Side-chain changes in an antibody Fv directed at a helix-turn-helix regulator

The target was a helix-turn-helix transcriptional regulator from Pseudonocardiaceae.

Target sequence (residues cited without a prefix): MDPQGVMEDDRVRALLRALVRRVHELGPSGGVPLLDTEELGVRCLLLPMNPEPVDVLSPREREIARMVGLGHTNKMIAAVLEISLYTVSTHLRRIFAKLDVSTRAAMVAVLSDNHGLPKSG

Starting Fv (heavy chain H: and light chain L:, each numbered sequentially): VH: QVQLVQSGSELKKPGASVKVSCKASGYNFRDYNINWVRQAPGQGLEWMGWIDPFTGEPTYAQGFTGRFVFSLDTSVSTAYLQISSLKAEDTAVYYCARFYLYGYDEENDEDGEDVWGQGTTVTVSS VL: DIQMTQSPSTLSASVGDRVTITCRASQSVRKWLAWYQQKPGKAPKLLIYKASTLASGVPSRFSGSGSGTEFTLTISSLQPDDFATYYCQQSFYTTLTFGQGTKLEIK

Co-folded model of the target and the binder:
């Protein structure tokens, strides 16, 4: 079973939520990690999430950004979503503002998994 | 209830400036664009452009890229139209409007609900 | 910018008449054509958007049709309240355009 399959178990999820809540109740510090221990025969490491760039986008904005990444023009996006170019343009202006970018290419780069060096494996 | 309330009528001389305000209420100001529409006496409607309260970015229609400036004060949910170097031909009613296009927080991006201000008459005469 | 041309410029009609106003766009606006009604001294009121969808509270005697470059507004049985000026507006492109208007007068 892969690690994601373990995470889908309802009891595993409940225990993880309780752990995270309890660690926060004990007083998160300015330091990282929130928890780091090897006492249980494995290393248990709890790190605060940094927001991914995609997390600031609405579901609709993510949909439009995905279509841009696939090479769709604004006219094609407008046709597929059955909305106006005015509305597509408004979404893109807001996406660019949220990501602090000024071009479609920059938007795609910021949202890509390629921001760092490729992982080995 | 959603409203756009504009500032009162203005009487100006040629060469002066005017700043028309458009105060929004009843909705999240940042969610919808504000459009400006001009109507000279006895004439039709002219779309002047719009401003996006989320980005602060204006778009101007052809013919309105000079003396006309859109701006915002989001802290008081207000849009502004400033006209500089006023000419007699600027005499008109100026409307602000929130058009049915683009509804940020809805399943339907284009919700079919327009809201118009009551209009502001600007009269430019010597 | 897209040019929007209405016809006729003025239309005289009687209560009970069926009235049709047309709007032609210089380029396709797909279905993003709105119709507005304006009475003297008042802000315009949205009647129809996306060519054929009635706005909230608009009587069913109003209808719209068309797509692309040619559109019509129809009032099936004219009422006294319907004497006004009517504007089409394209709202597909990033710049919007009103037609020049059609004044509907009592005959």
């Amino acid at each position: 079973m892969d690690p994601q399959g373990v995470m889908e178990d309802d009891r595993v999820r409940a225990l993880l939520r309780a752990l995270v809540r309890r660690v926060h109740e004990l007083g998160p510090s300015g330091g990282v990690p929130l928890l780091d221990t090897e006492e249980l025969g494995v290393r248990c490491l709890l790190l605060p999430m940094n927001p991914e760039p995609v997390d600031v986008l609405s579901p609709r904005e993510r949909e439009i950004a995905r279509m841009v990444g696939l090479g769709h023009t604004n006219k094609m996006i407008a046709a597929v979503l059955e909305i106006s170019l005015y509305t597509v343009s408004t979404h893109l202006r807001r996406i660019f503002a949220k990501l602090d970018v000024s071009t479609r290419a920059a938007m795609v780069a910021v949202l890509s998994d390629n921001h760092g060096l490729p992982k080995s494996g | 209830q959603v409203q756009l309330v504009q500032s009162g009528s203005e009487l100006k001389k040629p060469g002066a400036s005017v700043k028309v305000s458009c105060k929004a209420s009843g909705y999240n100001f940042r969610d919808y664009n504000i459009n400006w529409v001009r109507q000279a006496p006895g004439q039709g409607l002219e779309w002047m452009g719009w401003i996006d309260p989320f980005t602060g970015e204006p778009t101007y229609a052809q013919g309105f890229t000079g003396r006309f400036v859109f701006s915002l004060d989001t802290s008081v949910s207000t849009a502004y139209l400033q006209i500089s170097s006023l000419k007699a031909e600027d005499t008109a009613v100026y409307y602000c409007a929130r058009f049915y296009l683009y509804g940020y927080d809805e399943e339907n991006d284009e919700d079919g609900e327009d809201v118009w201000g009551q209009g502001t008459t600007v009269t430019v005469s010597s | 910018d897209i040019q929007m041309t209405q016809s006729p410029s003025t239309l005289s009609a009687s209560v009970g008449d069926r009235v049709t106003i047309t709007c032609r766009a210089s380029q396709s606006v797909r279905k993003w054509l709105a119709w507005y009604q304006q009475k003297p001294g008042k802000a315009p009121k949205l009647l129809i958007y996306k060519a054929s969808t009635l706005a909230s509270g608009v009587p069913s005697r109003f209808s719209g049709s068309g797509s692309g470059t040619e559109f019509t507004l129809t009032i099936s049985s004219l009422q006294p309240d319907d004497f006004a000026t009517y504007y089409c507006q394209q709202s597909f492109y990033t710049t919007l355009t009103f037609g020049q208007g059609t004044k509907l007068e009592i005959k």

All structures and shifts in binding were computed, and none was measured.

The first mutant was H:N33W + H:Y102D + L:R30Y. In the starting design, which served as the baseline, H:N33 hydrogen-bonded to Y86, H:Y102 lay against T87, T90, H91 and R94, and L:R30 grazed K75, A78 and A79. With these swapped in, the Fv ended up a far weaker binder in the prediction. It could not be placed reliably on the target, so the loss could not be traced to any one change.

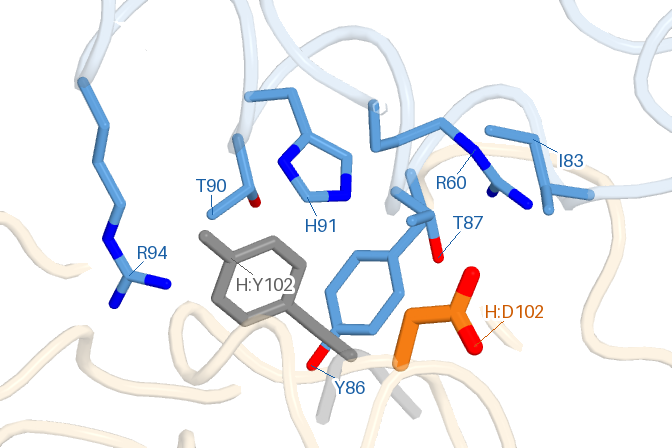
H:Y102D near target Y86, T87, T90, H91 and R94, with the old side chain gray, the new one orange and target residues blue. Only one of the repeated predictions is pictured each time, with dashes for its possible hydrogen bonds; the text counts only contacts that most of the models share.

In H:Y32F + H:L101F + L:W32F, the replaced residues had, respectively, brushed R94, rested on Y86 and covered E82, I83 and S84. When these changes were made, the Fv was predicted to bind worse, and they were dropped. H:F32 still brushed R94, H:F101 kept Y86 and added a backbone hydrogen bond to T87, and L:T94 reached L85, but L:F32 lost E82. The smaller light-chain ring may have cost more than the additions returned, although it was not tested alone.

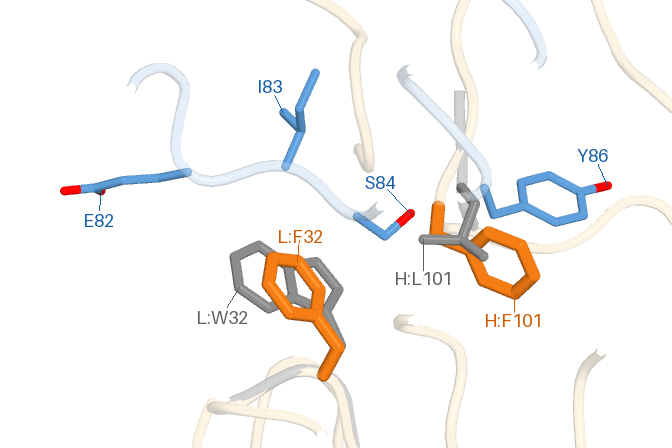
L:W32F + H:L101F with target E82, I83, S84 and Y86, the old binder superposed on the new pose.

H:Y102L removed the ring that lay across T87, T90, H91 and R94. Relative to the baseline, this mutant was predicted to bind better, and it became the new baseline. The leucine touched only T90 and H91, so the gain was not explained by added contact. A smaller side chain may have fitted this face of the helix more easily.

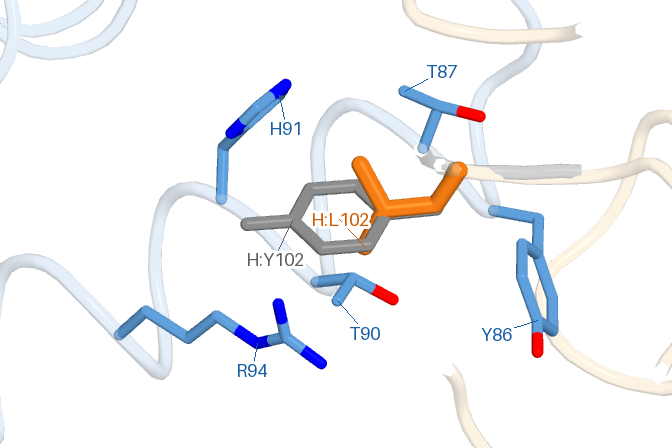
H:Y102L beside target Y86, T87, T90, H91 and R94.

H:N33E altered an asparagine that now hydrogen-bonded to both Y86 and T90. The change made the modelled binding worse and was not kept. The glutamate preserved both bonds, packed against Y86 and formed a salt bridge with R93, but its neighbours rearranged. H:L101 lost Y86, H:T55 lost R94, H:L102 traded T90 for Y86, and H:Y104 gained H91. A longer, charged residue perhaps disturbed this site more than a salt bridge could repay.

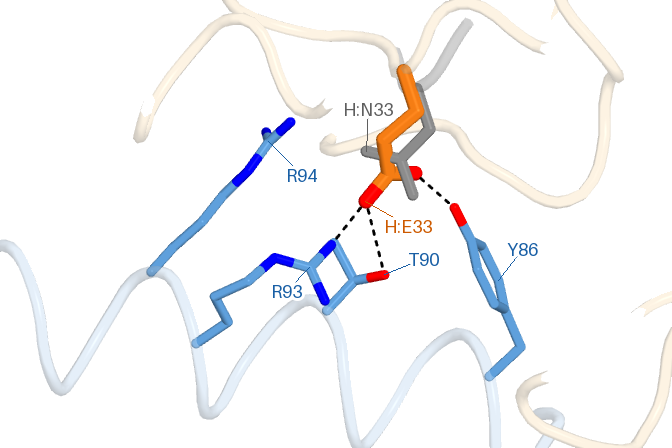
H:N33E among target Y86, T90, R93 and R94.

H:E106A shortened a CDR-H3 residue that leaned on P59. Against the target, the mutant was predicted to perform on par with the baseline, which was retained. The alanine touched R60 instead, and the glutamate's charge appeared to have contributed little.

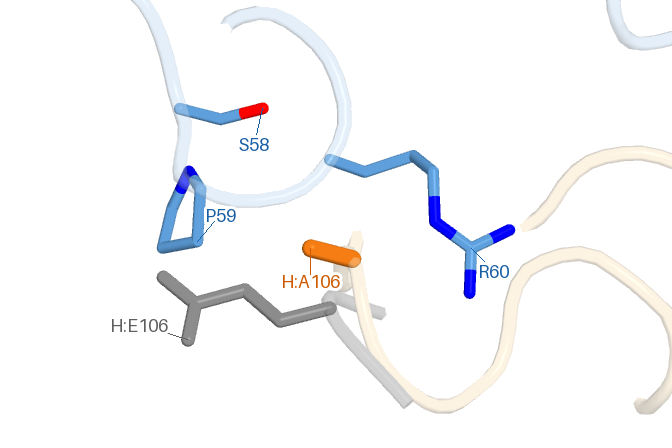
H:E106A next to target S58, P59 and R60.

H:T55I replaced a CDR-H2 threonine in contact with R94. Swapping in isoleucine gave a weaker predicted binder, so the threonine stayed. The isoleucine lay against R93, while H:Y104 picked up R94. A small polar residue probably suited the space by these arginines better than a larger hydrophobic one.

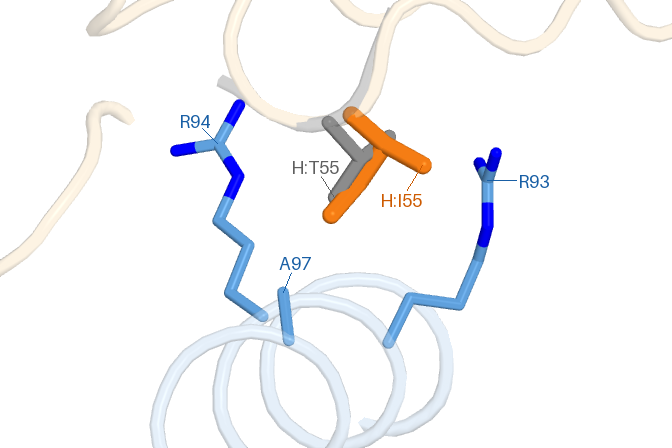
H:T55I with target R93, R94 and A97.

The next mutant was H:F54V + H:D109T + L:S91N. H:F54 had rested on R94 and K98, and L:S91 had skimmed S84 and Y86. H:D109 had paired with R60, touched T87 and hydrogen-bonded to H91. Once the changes were made, the Fv was expected to bind worse, and the baseline stood. H:V54 lost K98, H:T109 made no lasting contact, and L:N91 remained marginal. H:T55 also lost R94, and H:E110 lost I83 and the S84 backbone. Removal of the ring and of the salt bridge were both plausible causes.

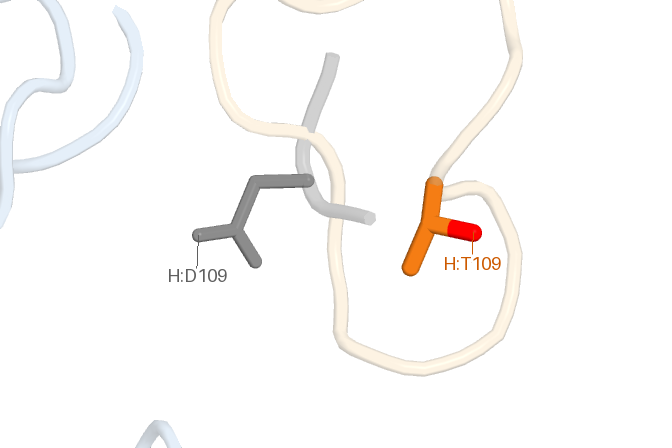
H:D109T, with the old binder superposed on the new pose and no target residue near enough to be drawn.

In H:R30W + H:E57D + L:F92L, the original H:R30 made a backbone hydrogen bond to R94, and H:E57 a salt bridge with R93. L:F92 lay on S84 and L85 and bonded, backbone to backbone, with L85 and Y86. Compared with the baseline, predicted binding was far worse, and the mutant was discarded. No dependable model of the complex emerged, leaving the cause unresolved.

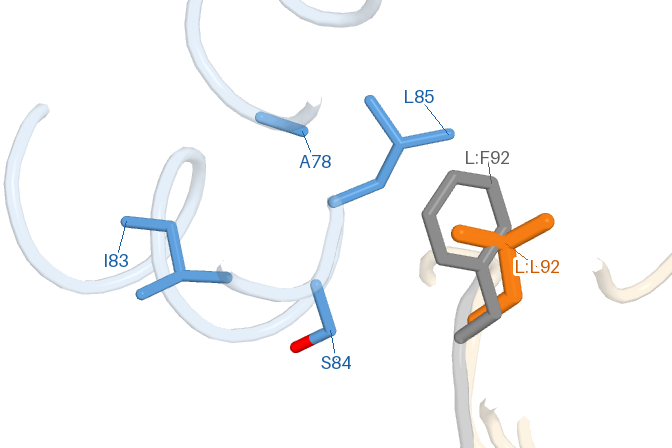
L:F92L near target A78, I83, S84 and L85, the mutant superposed on the earlier pose.

H:E110W replaced a glutamate that touched I83 and hydrogen-bonded to S84, its backbone and T87. The change weakened computed binding and was not adopted. The tryptophan found no stable contact, and H:D109 lost its bond to H91, although H:Y104 gained R94. A carboxylate can accept hydrogen bonds from the hydroxyl and backbone groups at the start of a helix, a role that an indole presumably could not fill.

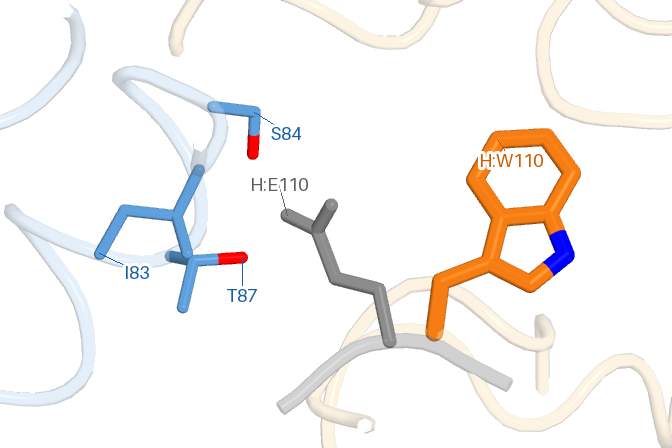
H:E110W facing target I83, S84 and T87.

H:N33R + L:F92Y + L:Y93H changed the asparagine bonded to Y86 and T90, the phenylalanine running along S84, L85 and Y86, and a tyrosine resting on L85. Against the target, this mutant performed far worse than the baseline in the prediction and was set aside. Its position on the target was too uncertain to assign contacts. A long, positive side chain at H:33, close to R93, was a plausible but unisolated cause.

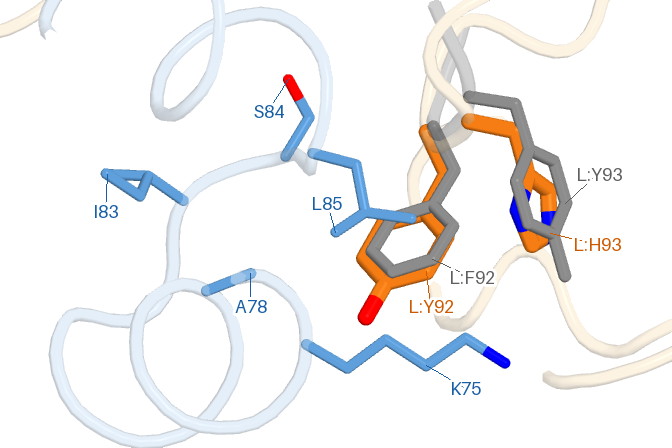
L:F92Y + L:Y93H with target K75, A78, I83, S84 and L85.

H:D52Y + H:F54R + H:D109Y followed. H:D52 had formed salt bridges with R93 and R94, H:F54 had covered R94 and K98, and H:D109 had engaged R60, T87 and H91. With the replacements in, the Fv emerged as a far weaker predicted binder, and the baseline was unchanged. No reliable pose was obtained. Removing two acids and adding an arginine opposite a basic surface probably spoiled the match of charges.

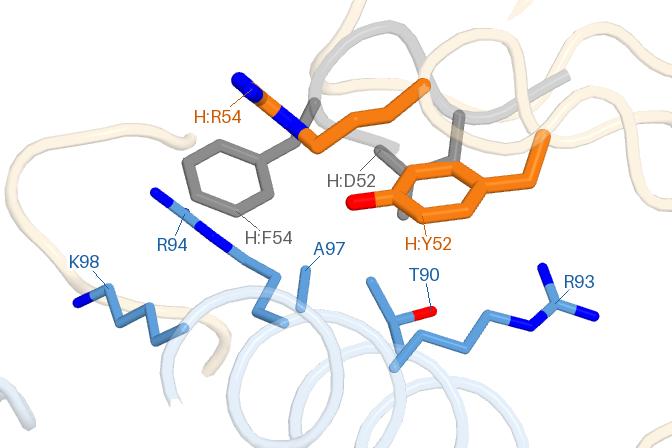
H:D52Y + H:F54R opposite target T90, R93, R94, A97 and K98.

In H:P58T + H:L102D + L:R30Y, the proline had made no persistent contact, the leucine had touched T90 and H91, and the arginine had rested on A79. When these changes were made, the Fv was predicted to bind better, and all three entered the baseline. H:D102 packed against Y86 and hydrogen-bonded to it, H:T58 stayed clear of the target, and L:Y30 grazed K75. H:Y104 also gained contact with E61 and R94, including a hydrogen bond to E61. The new polar contacts may have helped, though no change was isolated. Because H:D102 and L:Y30 had also appeared in the first mutant, H:N33W became the likeliest source of that earlier loss.

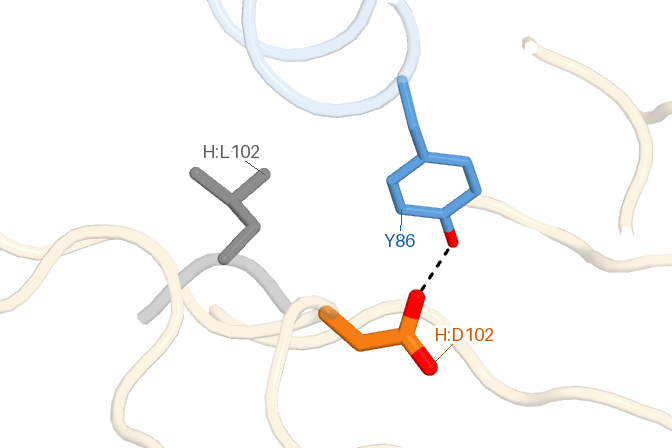
H:L102D beside target Y86, the old binder superposed on the new pose.

H:L101I + H:Y104Q + L:S91E was built on this design. H:L101 had lain on Y86, and L:S91 had only skimmed S84 and Y86. H:Y104 had hydrogen-bonded to S58 and E61 and packed against E61, H91 and R94. Relative to the baseline, the mutant was expected to bind better, and it was carried forward. H:I101 kept Y86, L:E91 remained marginal, H:Q104 exchanged the tyrosine's contacts for a hydrogen bond to H91, and H:D109 gained packing on H91. A closer fit of CDR-H3 around that histidine was one possible reason, but the credit belonged to the set.

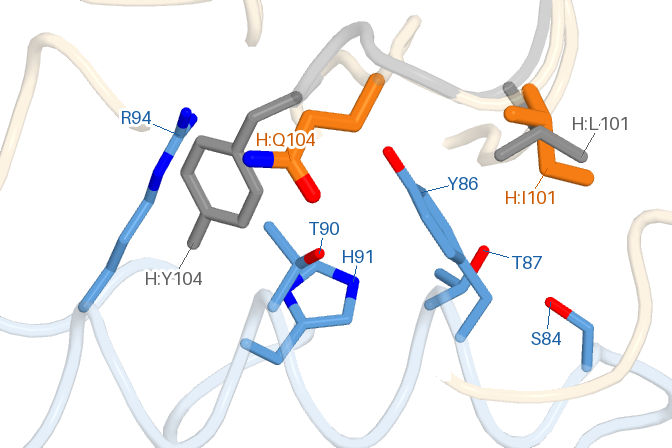
H:Y104Q + H:L101I with target Y86, T87, T90, H91 and R94, the old binder superposed on the new pose.

In H:W50G + H:I101G + L:F92Y, the tryptophan had covered Y86 and R93, the isoleucine had touched Y86, and the phenylalanine had held S84, L85 and Y86. The changes made predicted binding worse and were rejected. H:G50 had no stable contact, H:G101 only brushed Y86 and T87, and H:D109 lost its packing on H91. L:Y92 kept all the phenylalanine's contacts, so the glycines, which stripped hydrophobic surface from around Y86, were the more likely cause.

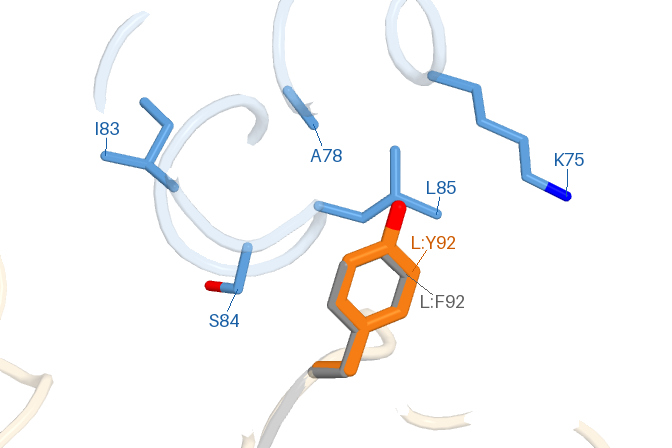
L:F92Y alongside target K75, A78, I83, S84 and L85.

L:Y30V replaced a tyrosine in glancing contact with K75. Against the target, its computed performance matched that of the baseline, and the tyrosine was kept. The valine made no lasting contact, suggesting that this peripheral position mattered little.

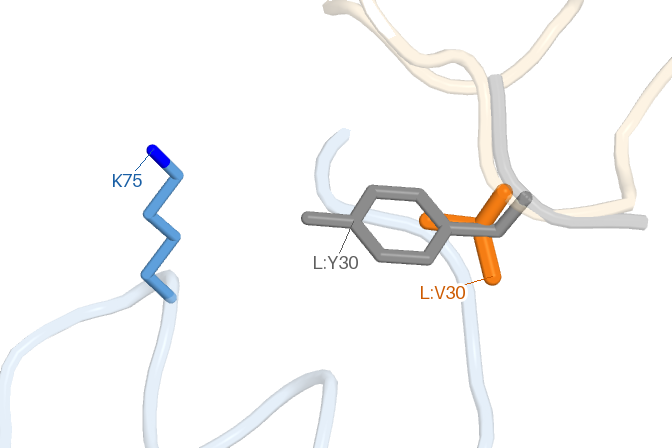
L:Y30V near target K75.

H:D52Y, made alone, removed the aspartate that lay against R93 and formed salt bridges with R93 and R94. With tyrosine swapped in, the Fv ended up a far weaker predicted binder, and the change was dropped. H:Y52 still touched R93, but the salt bridges vanished and the pose shifted. H:W50 lost Y86, H:D102 lost its bond to Y86, and H:T55 lost R94. New contacts of H:N35 with Y86, H:I101 with T90 and H:D102 with I83 did not compensate. The compact acid had apparently anchored the Fv on the two arginines.

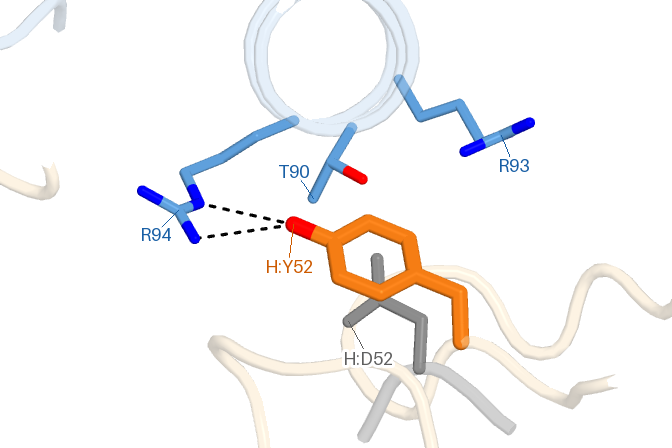
H:D52Y with target T90, R93 and R94.

The best design overall therefore carried H:P58T + H:L101I + H:Y102D + H:Y104Q + L:R30Y + L:S91E. It was predicted to bind far better than the starting Fv, and its interface was modelled with confidence.

Final sequence: VH: QVQLVQSGSELKKPGASVKVSCKASGYNFRDYNINWVRQAPGQGLEWMGWIDPFTGETTYAQGFTGRFVFSLDTSVSTAYLQISSLKAEDTAVYYCARFYIDGQDEENDEDGEDVWGQGTTVTVSS VL: DIQMTQSPSTLSASVGDRVTITCRASQSVYKWLAWYQQKPGKAPKLLIYKASTLASGVPSRFSGSGSGTEFTLTISSLQPDDFATYYCQQEFYTTLTFGQGTKLEIK

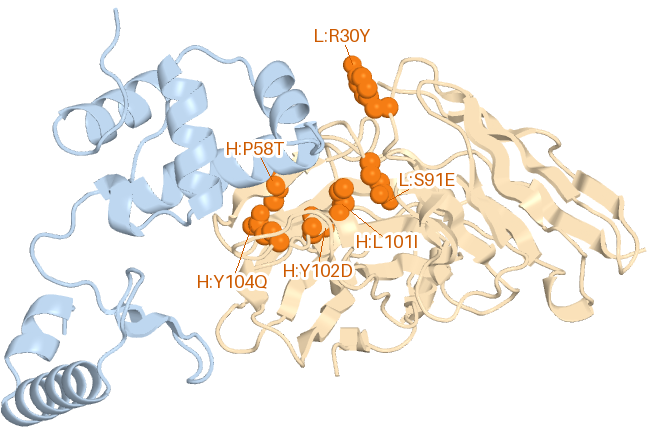
The final complex, with the target pale blue, the binder pale orange and side chains that differ from the start shown as orange spheres.

Taken together, the predictions favored acids facing the target's basic and hydrogen-bond-donating groups. The clearest cases were aspartate at H:52 for R93 and R94, and glutamate at H:110 for S84 and T87. Aspartate at H:109, paired with R60, had support only from combined changes. Around Y86, the favored arrangement joined hydrogen bonds from H:N33 and H:D102 to hydrophobic cover from H:W50, H:I101 and L:L96. Aromatic residues flanked this core, with H:F54 on R94, A97 and K98, and L:W32, L:F92 and L:Y93 along E82 to L85, although none was varied alone.

The predictions also favored a residue smaller than tyrosine at H:102, a small polar one at H:55 and, as part of a set, glutamine at H:104. H:106 and L:30 each tolerated a smaller side chain. What they disfavored was enlarging H:33, replacing the anchoring acids with aromatic rings, and hollowing out the packing around Y86.